Changing a minibinder against an aromatic-ring-hydroxylating dioxygenase beta subunit

The target, the beta subunit of this enzyme from Pseudomonadota: MTADHTRVCDLLAEYGALIDLGKFYEWLDLFAEDCRYQILPRENFDRGLPAALVYCDSRAMLEDRIRALREANKYNIHTDRHVIGLPRILDDGLAVEAPFAVYQTDQEGETRLFATGLYRDQLEISGPRLKIRDKLILLDTFAIPSLLATPL

The starting binder, 63 residues long: GQYQELIPSKEVYEEFVKSGKLEKYGLVKLYESKKSDTVVLEVYVKDLDEVIKIYEEMKKELN

Predicted complex (target, then binder):
């Protein structure tokens, strides 16, 4: 079974929009219950290290992580903007790659590049919906100065 | 430097607890996953070489 390009684009657009609007529980609903979510520096990935900047192996664990982030964000107010590039659907029809960037704007109105990288997603079809079974976020850098502000 | 999360098996984690290596390397438990039988540990490292060093110690405990 495969996903068409339009459905994948809609999913990724919704993904970024939900995070940027702070609609984290709606964002969590994009994931399968038995999902994985990882943020890896490229060097960790290239070396096969079992180490991540953020590691979650279920939607429940990701929800726990989101609750912690929301508490921290009460003391670090910012505006996030996901810019997600056109996806590539790989031969199996459910593996997807897309480039992304996240910009952050602080309370003084200063915008900075927060993160850039590549999504490597494994999707699943769940009834009429596409769900994310595995999201691998490969970062172009091994360090992010303000790591704890938002999901990527 | 930065924080990283290491994901050893629960068996390796328990050996690290018994041998005092959590304190030695500054590892803090964040989560346990029954699904994968792993523990997620947080550590502050200055570079990737420190991550590799800890990972190699974890491999020794398993074997």
């Amino acid at each position: 079974m495969t996903a068409d390009h339009t459905r994948v684009c809609d999913l990724l657009a919704e993904y970024g929009a939900l995070i940027d609007l702070g609609k984290f529980y709606e964002w969590l609903d994009l994931f399968a219950e038995d999902c994985r979510y990882q943020i890896l520096p490229r060097e960790n990935f290239d070396r096969g290290l079992p180490a991540a900047l953020v590691y979650c192996d279920s939607r429940a664990m990701l929800e726990d992580r989101i609750r912690a982030l929301r508490e921290a964000n009460k003391y670090n107010i910012h505006t996030d903007r996901h810019v997600i590039g056109l996806p590539r659907i790989l031969d199996d029809g459910l593996a997807v790659e897309a480039p992304f960037a996240v910009y952050q704007t602080d309370q003084e109105g200063e915008t900075r590049l927060f993160a850039t990288g590549l999504y490597r997603d494994q999707l699943e079809i769940s009834g009429p919906r596409l769900k994310i079974r595995d999201k691998l976020i490969l970062l172009d850098t091994f360090a992010i100065p303000s790591l704890l502000a938002t999901p990527l | 430097g930065q924080y990283q999360e290491l994901i050893p098996s629960k068996e390796v984690y328990e050996e690290f607890v018994k041998s005092g290596k959590l304190e030695k390397y500054g590892l803090v438990k964040l989560y346990e996953s029954k699904k994968s039988d792993t523990v997620v540990l947080e550590v502050y490292v200055k570079d990737l070489d420190e991550v590799i060093k800890i990972y190699e110690e974890m491999k020794k405990e398993l074997n």

The site centers on a target strand, Ala52 to Tyr55, and the Leu49, Pro50 and Ala51 loop leading into it. Around these lie Asp57 and two helices, one carrying Glu43, Asn44 and Arg47, the other Met61, Asp64 and Arg65. The binder's first strand runs alongside the target strand, and its third helix faces the loop.

All structures and effects on binding here are computational calls from a prediction model, and none is measured. Each trial changes the template, meaning the best design so far.

The first trial changes glutamine 2 to methionine and glutamate 5 to phenylalanine, and this form is predicted to grip the target less tightly. In the template, Gln2 hydrogen-bonds to the backbone of target Phe142. Glu5, on the first strand, pairs backbones with target Ala52, packs against Leu53 and Val54, hydrogen-bonds to the Tyr55 backbone and forms a salt bridge with Arg65. The hydrophobic replacements cannot supply those polar side-chain bonds, and the variant has no reliable placement.

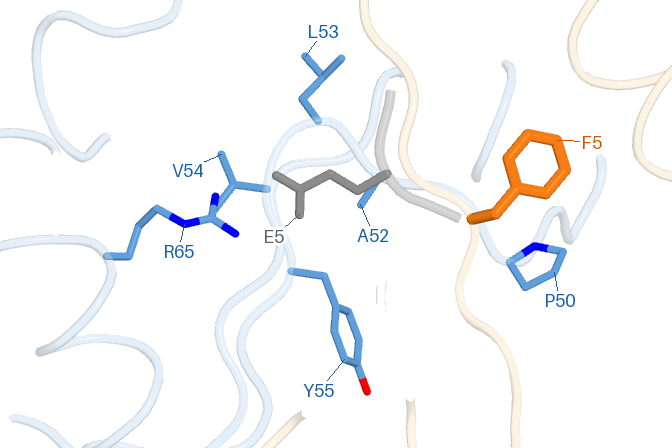
Glutamate 5 to phenylalanine, overlaid on the template's pose near target Tyr55 and Arg65, with the old side chain gray, the new one orange and target residues blue. These views use one predicted model apiece and draw its polar contacts as dashes; the discussion ignores those that don't recur across predictions.

The variant changing glutamate 56 to leucine is scored next, and its predicted binding is about the same. Neither side chain at this third-helix position keeps a steady contact with the target, so the template stays.

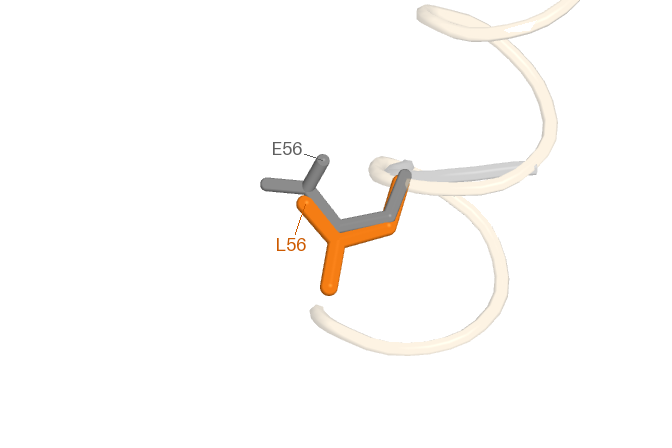
Glutamate 56 to leucine, with no target residue close enough to draw.

Following the changes of glutamine 4 to serine and glutamate 5 to tyrosine, the complex shows impaired predicted binding. Gln4 hydrogen-bonds to target Asn44 and lies against Leu53. Serine may be too short to do the same, and tyrosine has no charge to offer Arg65. The model cannot place the variant with confidence, and either change could be responsible.

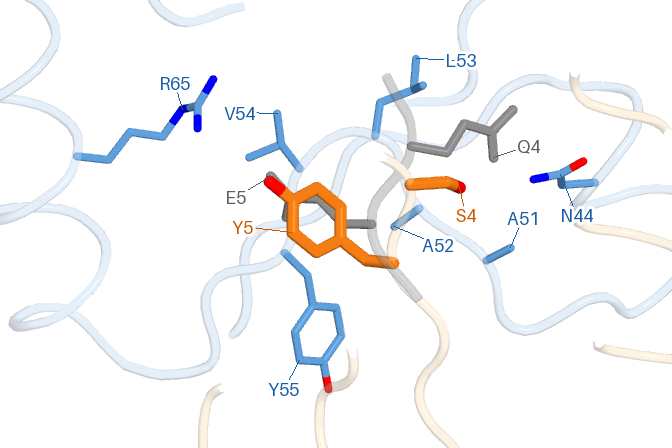
Glutamine 4 to serine and glutamate 5 to tyrosine, with target Asn44, Leu53, Tyr55 and Arg65.

With only glutamate 5 changed to methionine, the binder is expected to hold less tightly, and its position is again uncertain. Methionine is similarly long and flexible but uncharged. This suggests that the carboxylate, which serves both target Arg65 and the Tyr55 backbone, is what matters here.

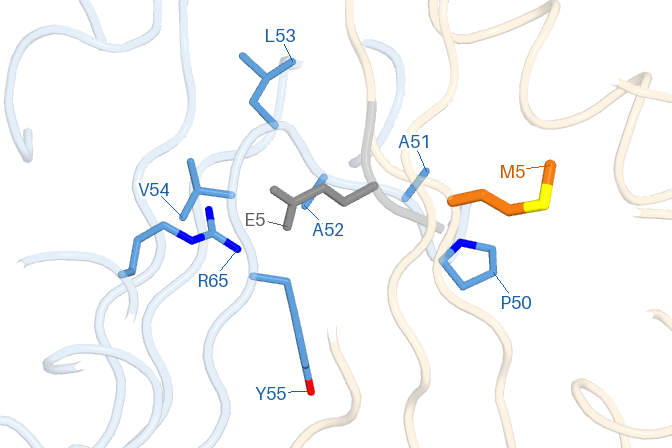
Glutamate 5 to methionine, overlaid on the template's pose near target Val54, Tyr55 and Arg65.

The valine 45 to lysine variant is judged better in predicted binding and becomes the template. Val45, in the third helix, has no steady target contact, while lysine just reaches Glu43. Binder Asp49 gains a salt bridge with target Arg47, and binder Leu48 and Ile52 stop packing on that arginine. Leu48 now meets target Ala51, and binder Leu6 moves from Ala51 to Pro50. The gain may come from this resettling as much as from placing a positive charge near Glu43.

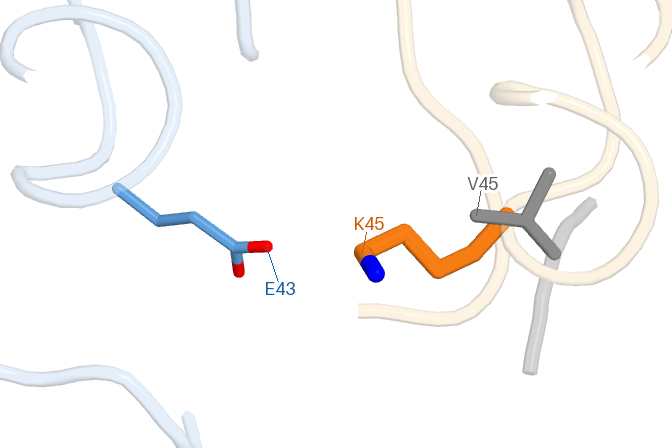
Valine 45 to lysine, beside target Glu43.

After aspartate 49 is changed to glutamate and glutamate 61 to lysine, the modelled complex shows improved binding, and both changes are carried forward. Glu49 keeps the salt bridge with target Arg47, perhaps more comfortably with its longer reach. Position 61 has no steady contact before or after, and binder Lys35 stops packing against target Asp34. These contacts do not reveal which change helps.

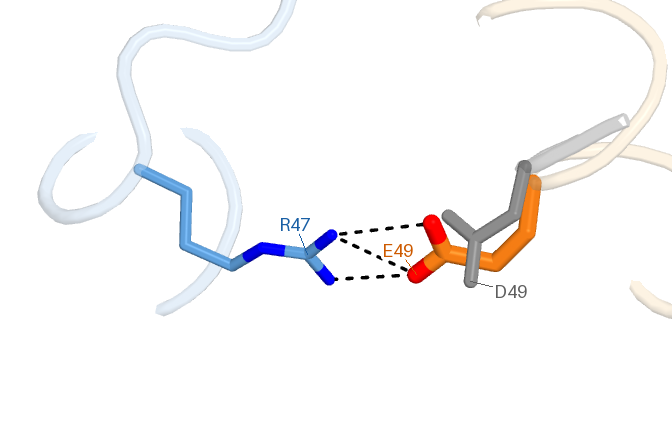
Aspartate 49 to glutamate, beside target Arg47.

The form with tyrosine 31 changed to phenylalanine and tyrosine 55 to valine is predicted to grip less tightly. On the second strand, Phe31 keeps the tyrosine's packing on target Met61 and adds Asp64 and Arg65. In the third helix, however, Val55 loses the contact that the tyrosine makes with target Pro50. Aromatic rings stack well on proline, so that loss is a plausible cause, though it is not tested alone.

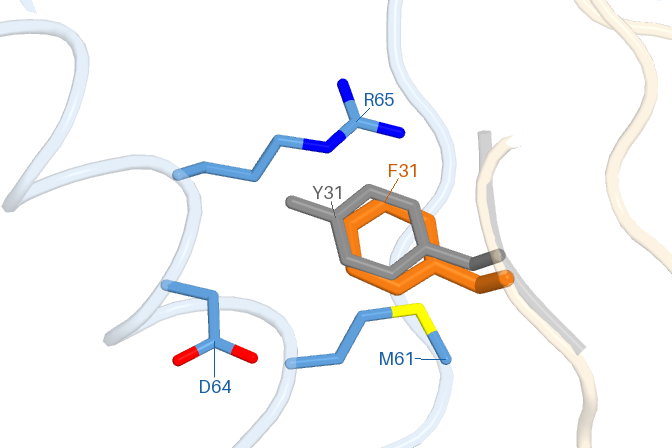
Tyrosine 31 to phenylalanine, with target Met61, Asp64 and Arg65.

Another variant changes both tyrosine 31 and tyrosine 55 to phenylalanine, and its computed binding is far worse. No dependable pose emerges, although the rings that meet target Met61 and Pro50 are retained. Only the hydroxyls are gone, so at least one seems to matter, for reasons the template's packing contacts do not explain.

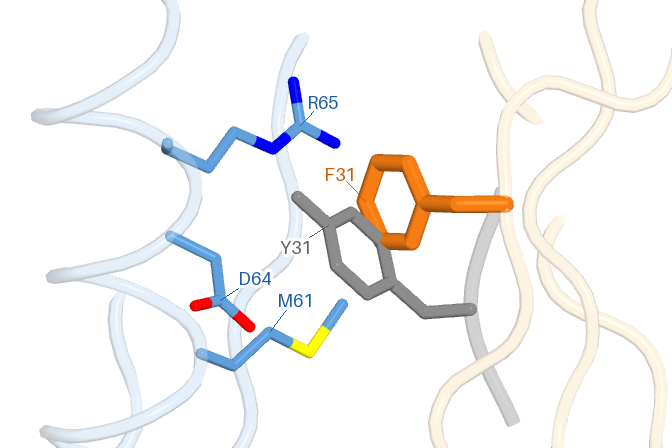
Tyrosine 31 to phenylalanine, near target Met61, Asp64 and Arg65.

Following the change of glutamine 4 to tyrosine, predicted binding is impaired. The ring keeps the packing on target Leu53 and adds Pro41, but the hydrogen bond to Asn44 disappears. Extra packing apparently does not repay the loss of that polar contact.

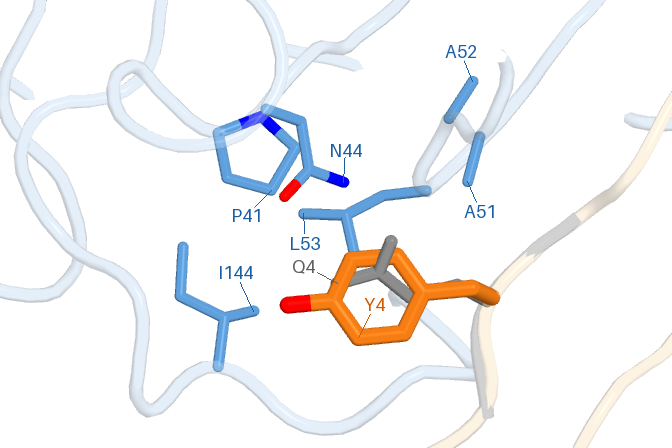
Glutamine 4 to tyrosine, with target Pro41, Asn44 and Leu53.

The leucine 6 to tyrosine form is expected to grip less tightly. Both side chains pack on target Pro50 from the first strand, but with Tyr6 present, the binder's Tyr55 loses its own contact with that proline. The larger ring may crowd out its neighbor.

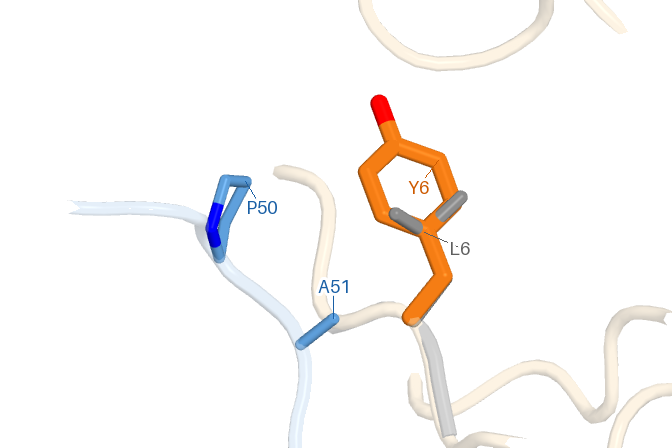
Leucine 6 to tyrosine, beside target Pro50 and Ala51.

The isoleucine 7 to phenylalanine variant is scored, and its predicted binding is far better, making it the template. Ile7, in the loop after the first strand, makes a backbone hydrogen bond with target Pro50 and packs on target Tyr55. Phenylalanine gives up that bond but lies against Pro50, Ala51 and Tyr55 together, a largely nonpolar patch that seems to suit a broad ring. Elsewhere, binder Leu6 returns from Pro50 to Ala51, and binder Tyr31 and Thr38 gain hydrogen bonds to target Asp64 and Asp57, respectively.

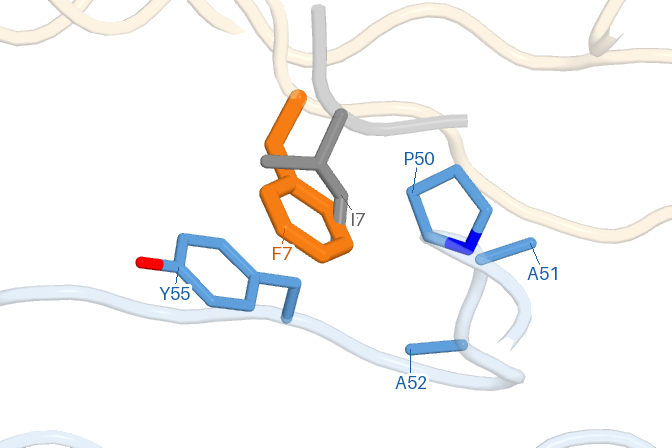
Isoleucine 7 to phenylalanine, with target Pro50, Ala51 and Tyr55.

Once phenylalanine 7 is changed to isoleucine and glutamate 49 to aspartate, the complex shows greatly impaired predicted binding. Ile7 regains the backbone bond to target Pro50, and Asp49 still pairs with Arg47, but the hydrogen bonds from binder Tyr31 and Thr38 vanish. This agrees with the previous trial on the value of the ring, while leaving the share of position 49 unresolved.

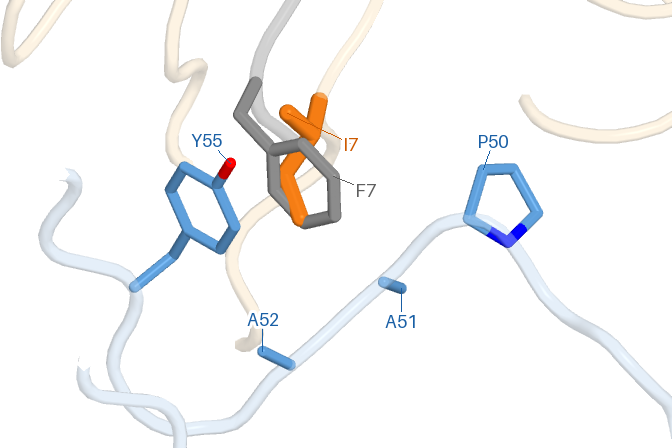
Phenylalanine 7 to isoleucine, with target Pro50, Ala51 and Tyr55.

The glutamine 4 to glutamate form is predicted to grip far less tightly. It still hydrogen-bonds to target Asn44 and packs on Leu53, while binder Leu6 slips from Ala51 to Pro50. The contacts hardly explain so large a loss. Since the shape is nearly unchanged, the cost may lie in partly burying a charge with no positive partner.

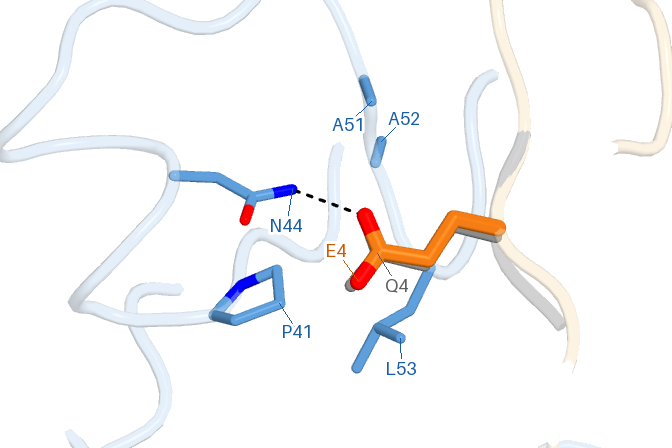
Glutamine 4 to glutamate, with target Pro41, Asn44 and Leu53.

The variant changing serine 33 to lysine and valine 40 to isoleucine is judged far worse in computed binding. In the template, loop residue Ser33 grazes target Asp57, and Val40, on the third strand, packs against target Met61. Both replacements are larger and might crowd this side of the interface, but without a trustworthy pose neither can be singled out.

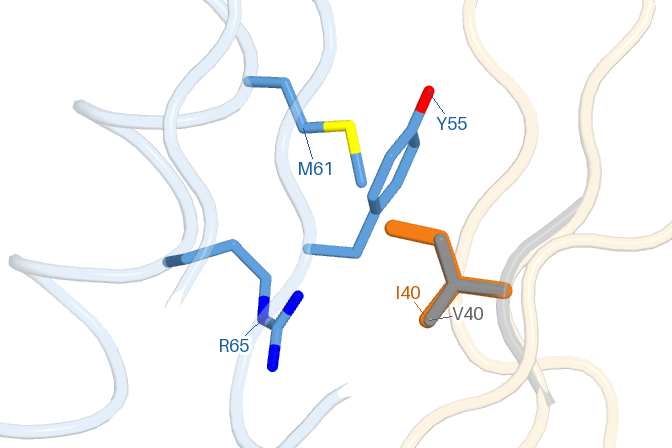
Valine 40 to isoleucine, overlaid on the template's pose near target Tyr55, Met61 and Arg65.

Following the change of glutamine 2 to phenylalanine, predicted binding falls sharply. By now Gln2 has no steady target contact, and the ring finds none either. Binder Tyr31 loses its hydrogen bond to target Asp64, and binder Leu6 shifts to Pro50, so the effect appears to be indirect.

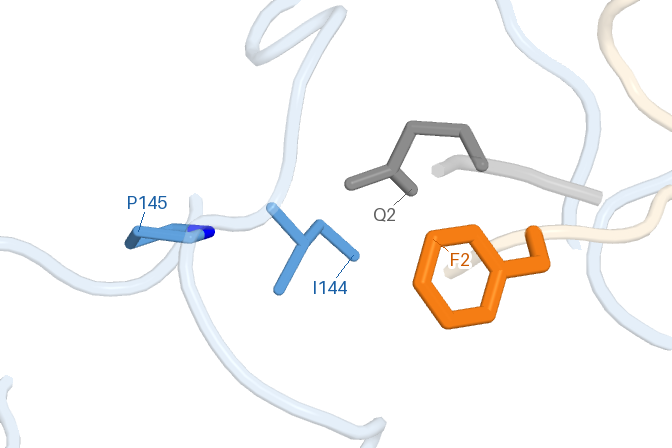
Glutamine 2 to phenylalanine, near target Ile144 and Pro145.

The glutamate 56 to phenylalanine form is expected to hold far less tightly. Glu56 only brushes target Pro50, whereas the ring packs against it. Binder Leu6 also moves onto Pro50, and Phe7 gains a backbone bond there, but Tyr31 loses both its packing and its hydrogen bond with target Asp64. Leucine, tolerated on an earlier template, makes no steady contact, so the ring may do harm by tilting the binder toward this loop.

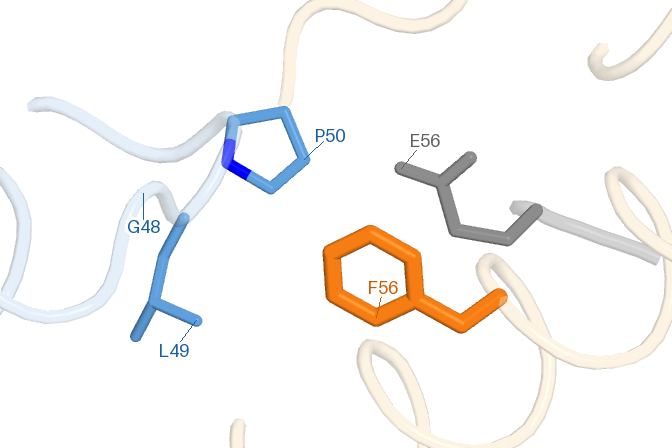
Glutamate 56 to phenylalanine, with target Gly48, Leu49 and Pro50.

The leucine 30 to asparagine variant is rated far worse in predicted binding and has no reliable placement. Leu30 makes only glancing contact with target Arg65, which explains little. Asparagine is more polar and less suited to strands, so it may unsettle the binder strand that carries Tyr31.

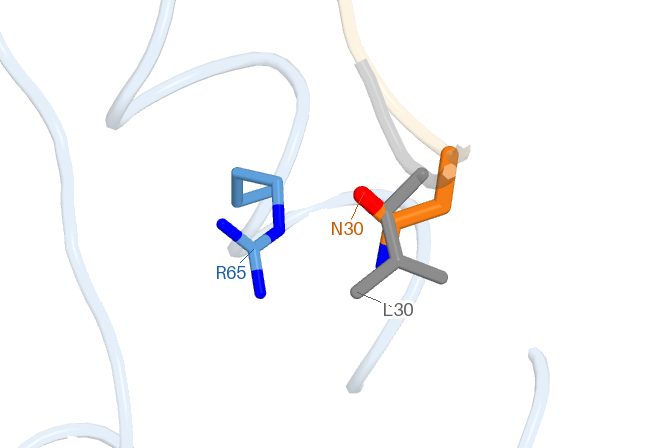
Leucine 30 to asparagine, overlaid on the template's pose beside target Arg65.

With glutamate 49 changed to alanine, the modelled complex shows greatly impaired binding. Alanine loses the salt bridge to target Arg47 and makes no steady contact, and the hydrogen bonds from binder Tyr31 and Thr38 also go. The bridge appears to be worth more than any relief from the like charge of nearby target Glu43.

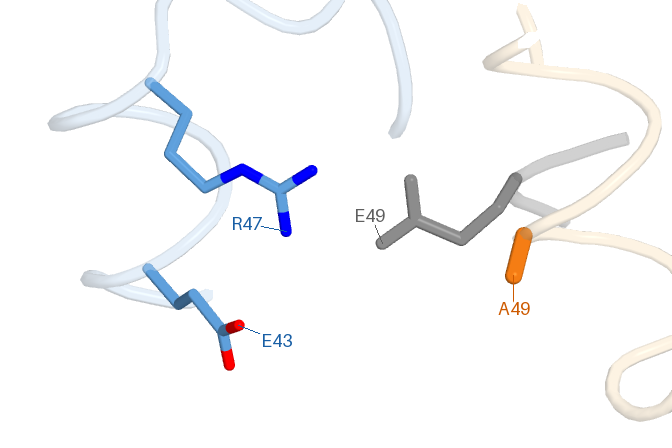
Glutamate 49 to alanine, with target Glu43 and Arg47.

The best design carries isoleucine 7 to phenylalanine, valine 45 to lysine, aspartate 49 to glutamate and glutamate 61 to lysine. It is predicted to bind far better than the starting binder, with a confidently modelled interface.

Its sequence: GQYQELFPSKEVYEEFVKSGKLEKYGLVKLYESKKSDTVVLEVYKKDLEEVIKIYEEMKKKLN

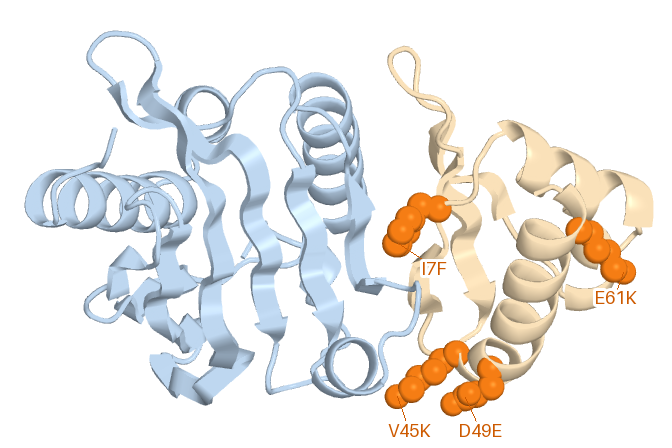
The whole final complex, with the target pale blue, the binder pale orange and the side chains that differ from the start as orange spheres.

For this target, the predictions favor a binder strand paired with the target strand, with neutral Gln4 bonding to Asn44, acidic Glu5 reaching Arg65, and Leu6 resting on Ala51. Just beyond it, they favor an aromatic ring at position 7 against target Pro50, Ala51 and Tyr55. On the binder's third helix, they favor an acid at position 49 for Arg47, lysine at 45 near Glu43, and nonpolar packing on the target loop from Leu48, Ile52 and Tyr55. On the other flank, the best model has binder Tyr31 and Val40 against Met61, Tyr31 bonded to Asp64, and the hydroxyls of Ser36 and Thr38 bonded to Asp57.

The predictions disfavor removing the charge at binder positions 5 or 49, adding one at 4, replacing Leu30 with asparagine, or stripping the hydroxyls from both Tyr31 and Tyr55. They also disfavor aromatic rings at positions 2, 4, 6 and 56, where added bulk tends to displace existing contacts.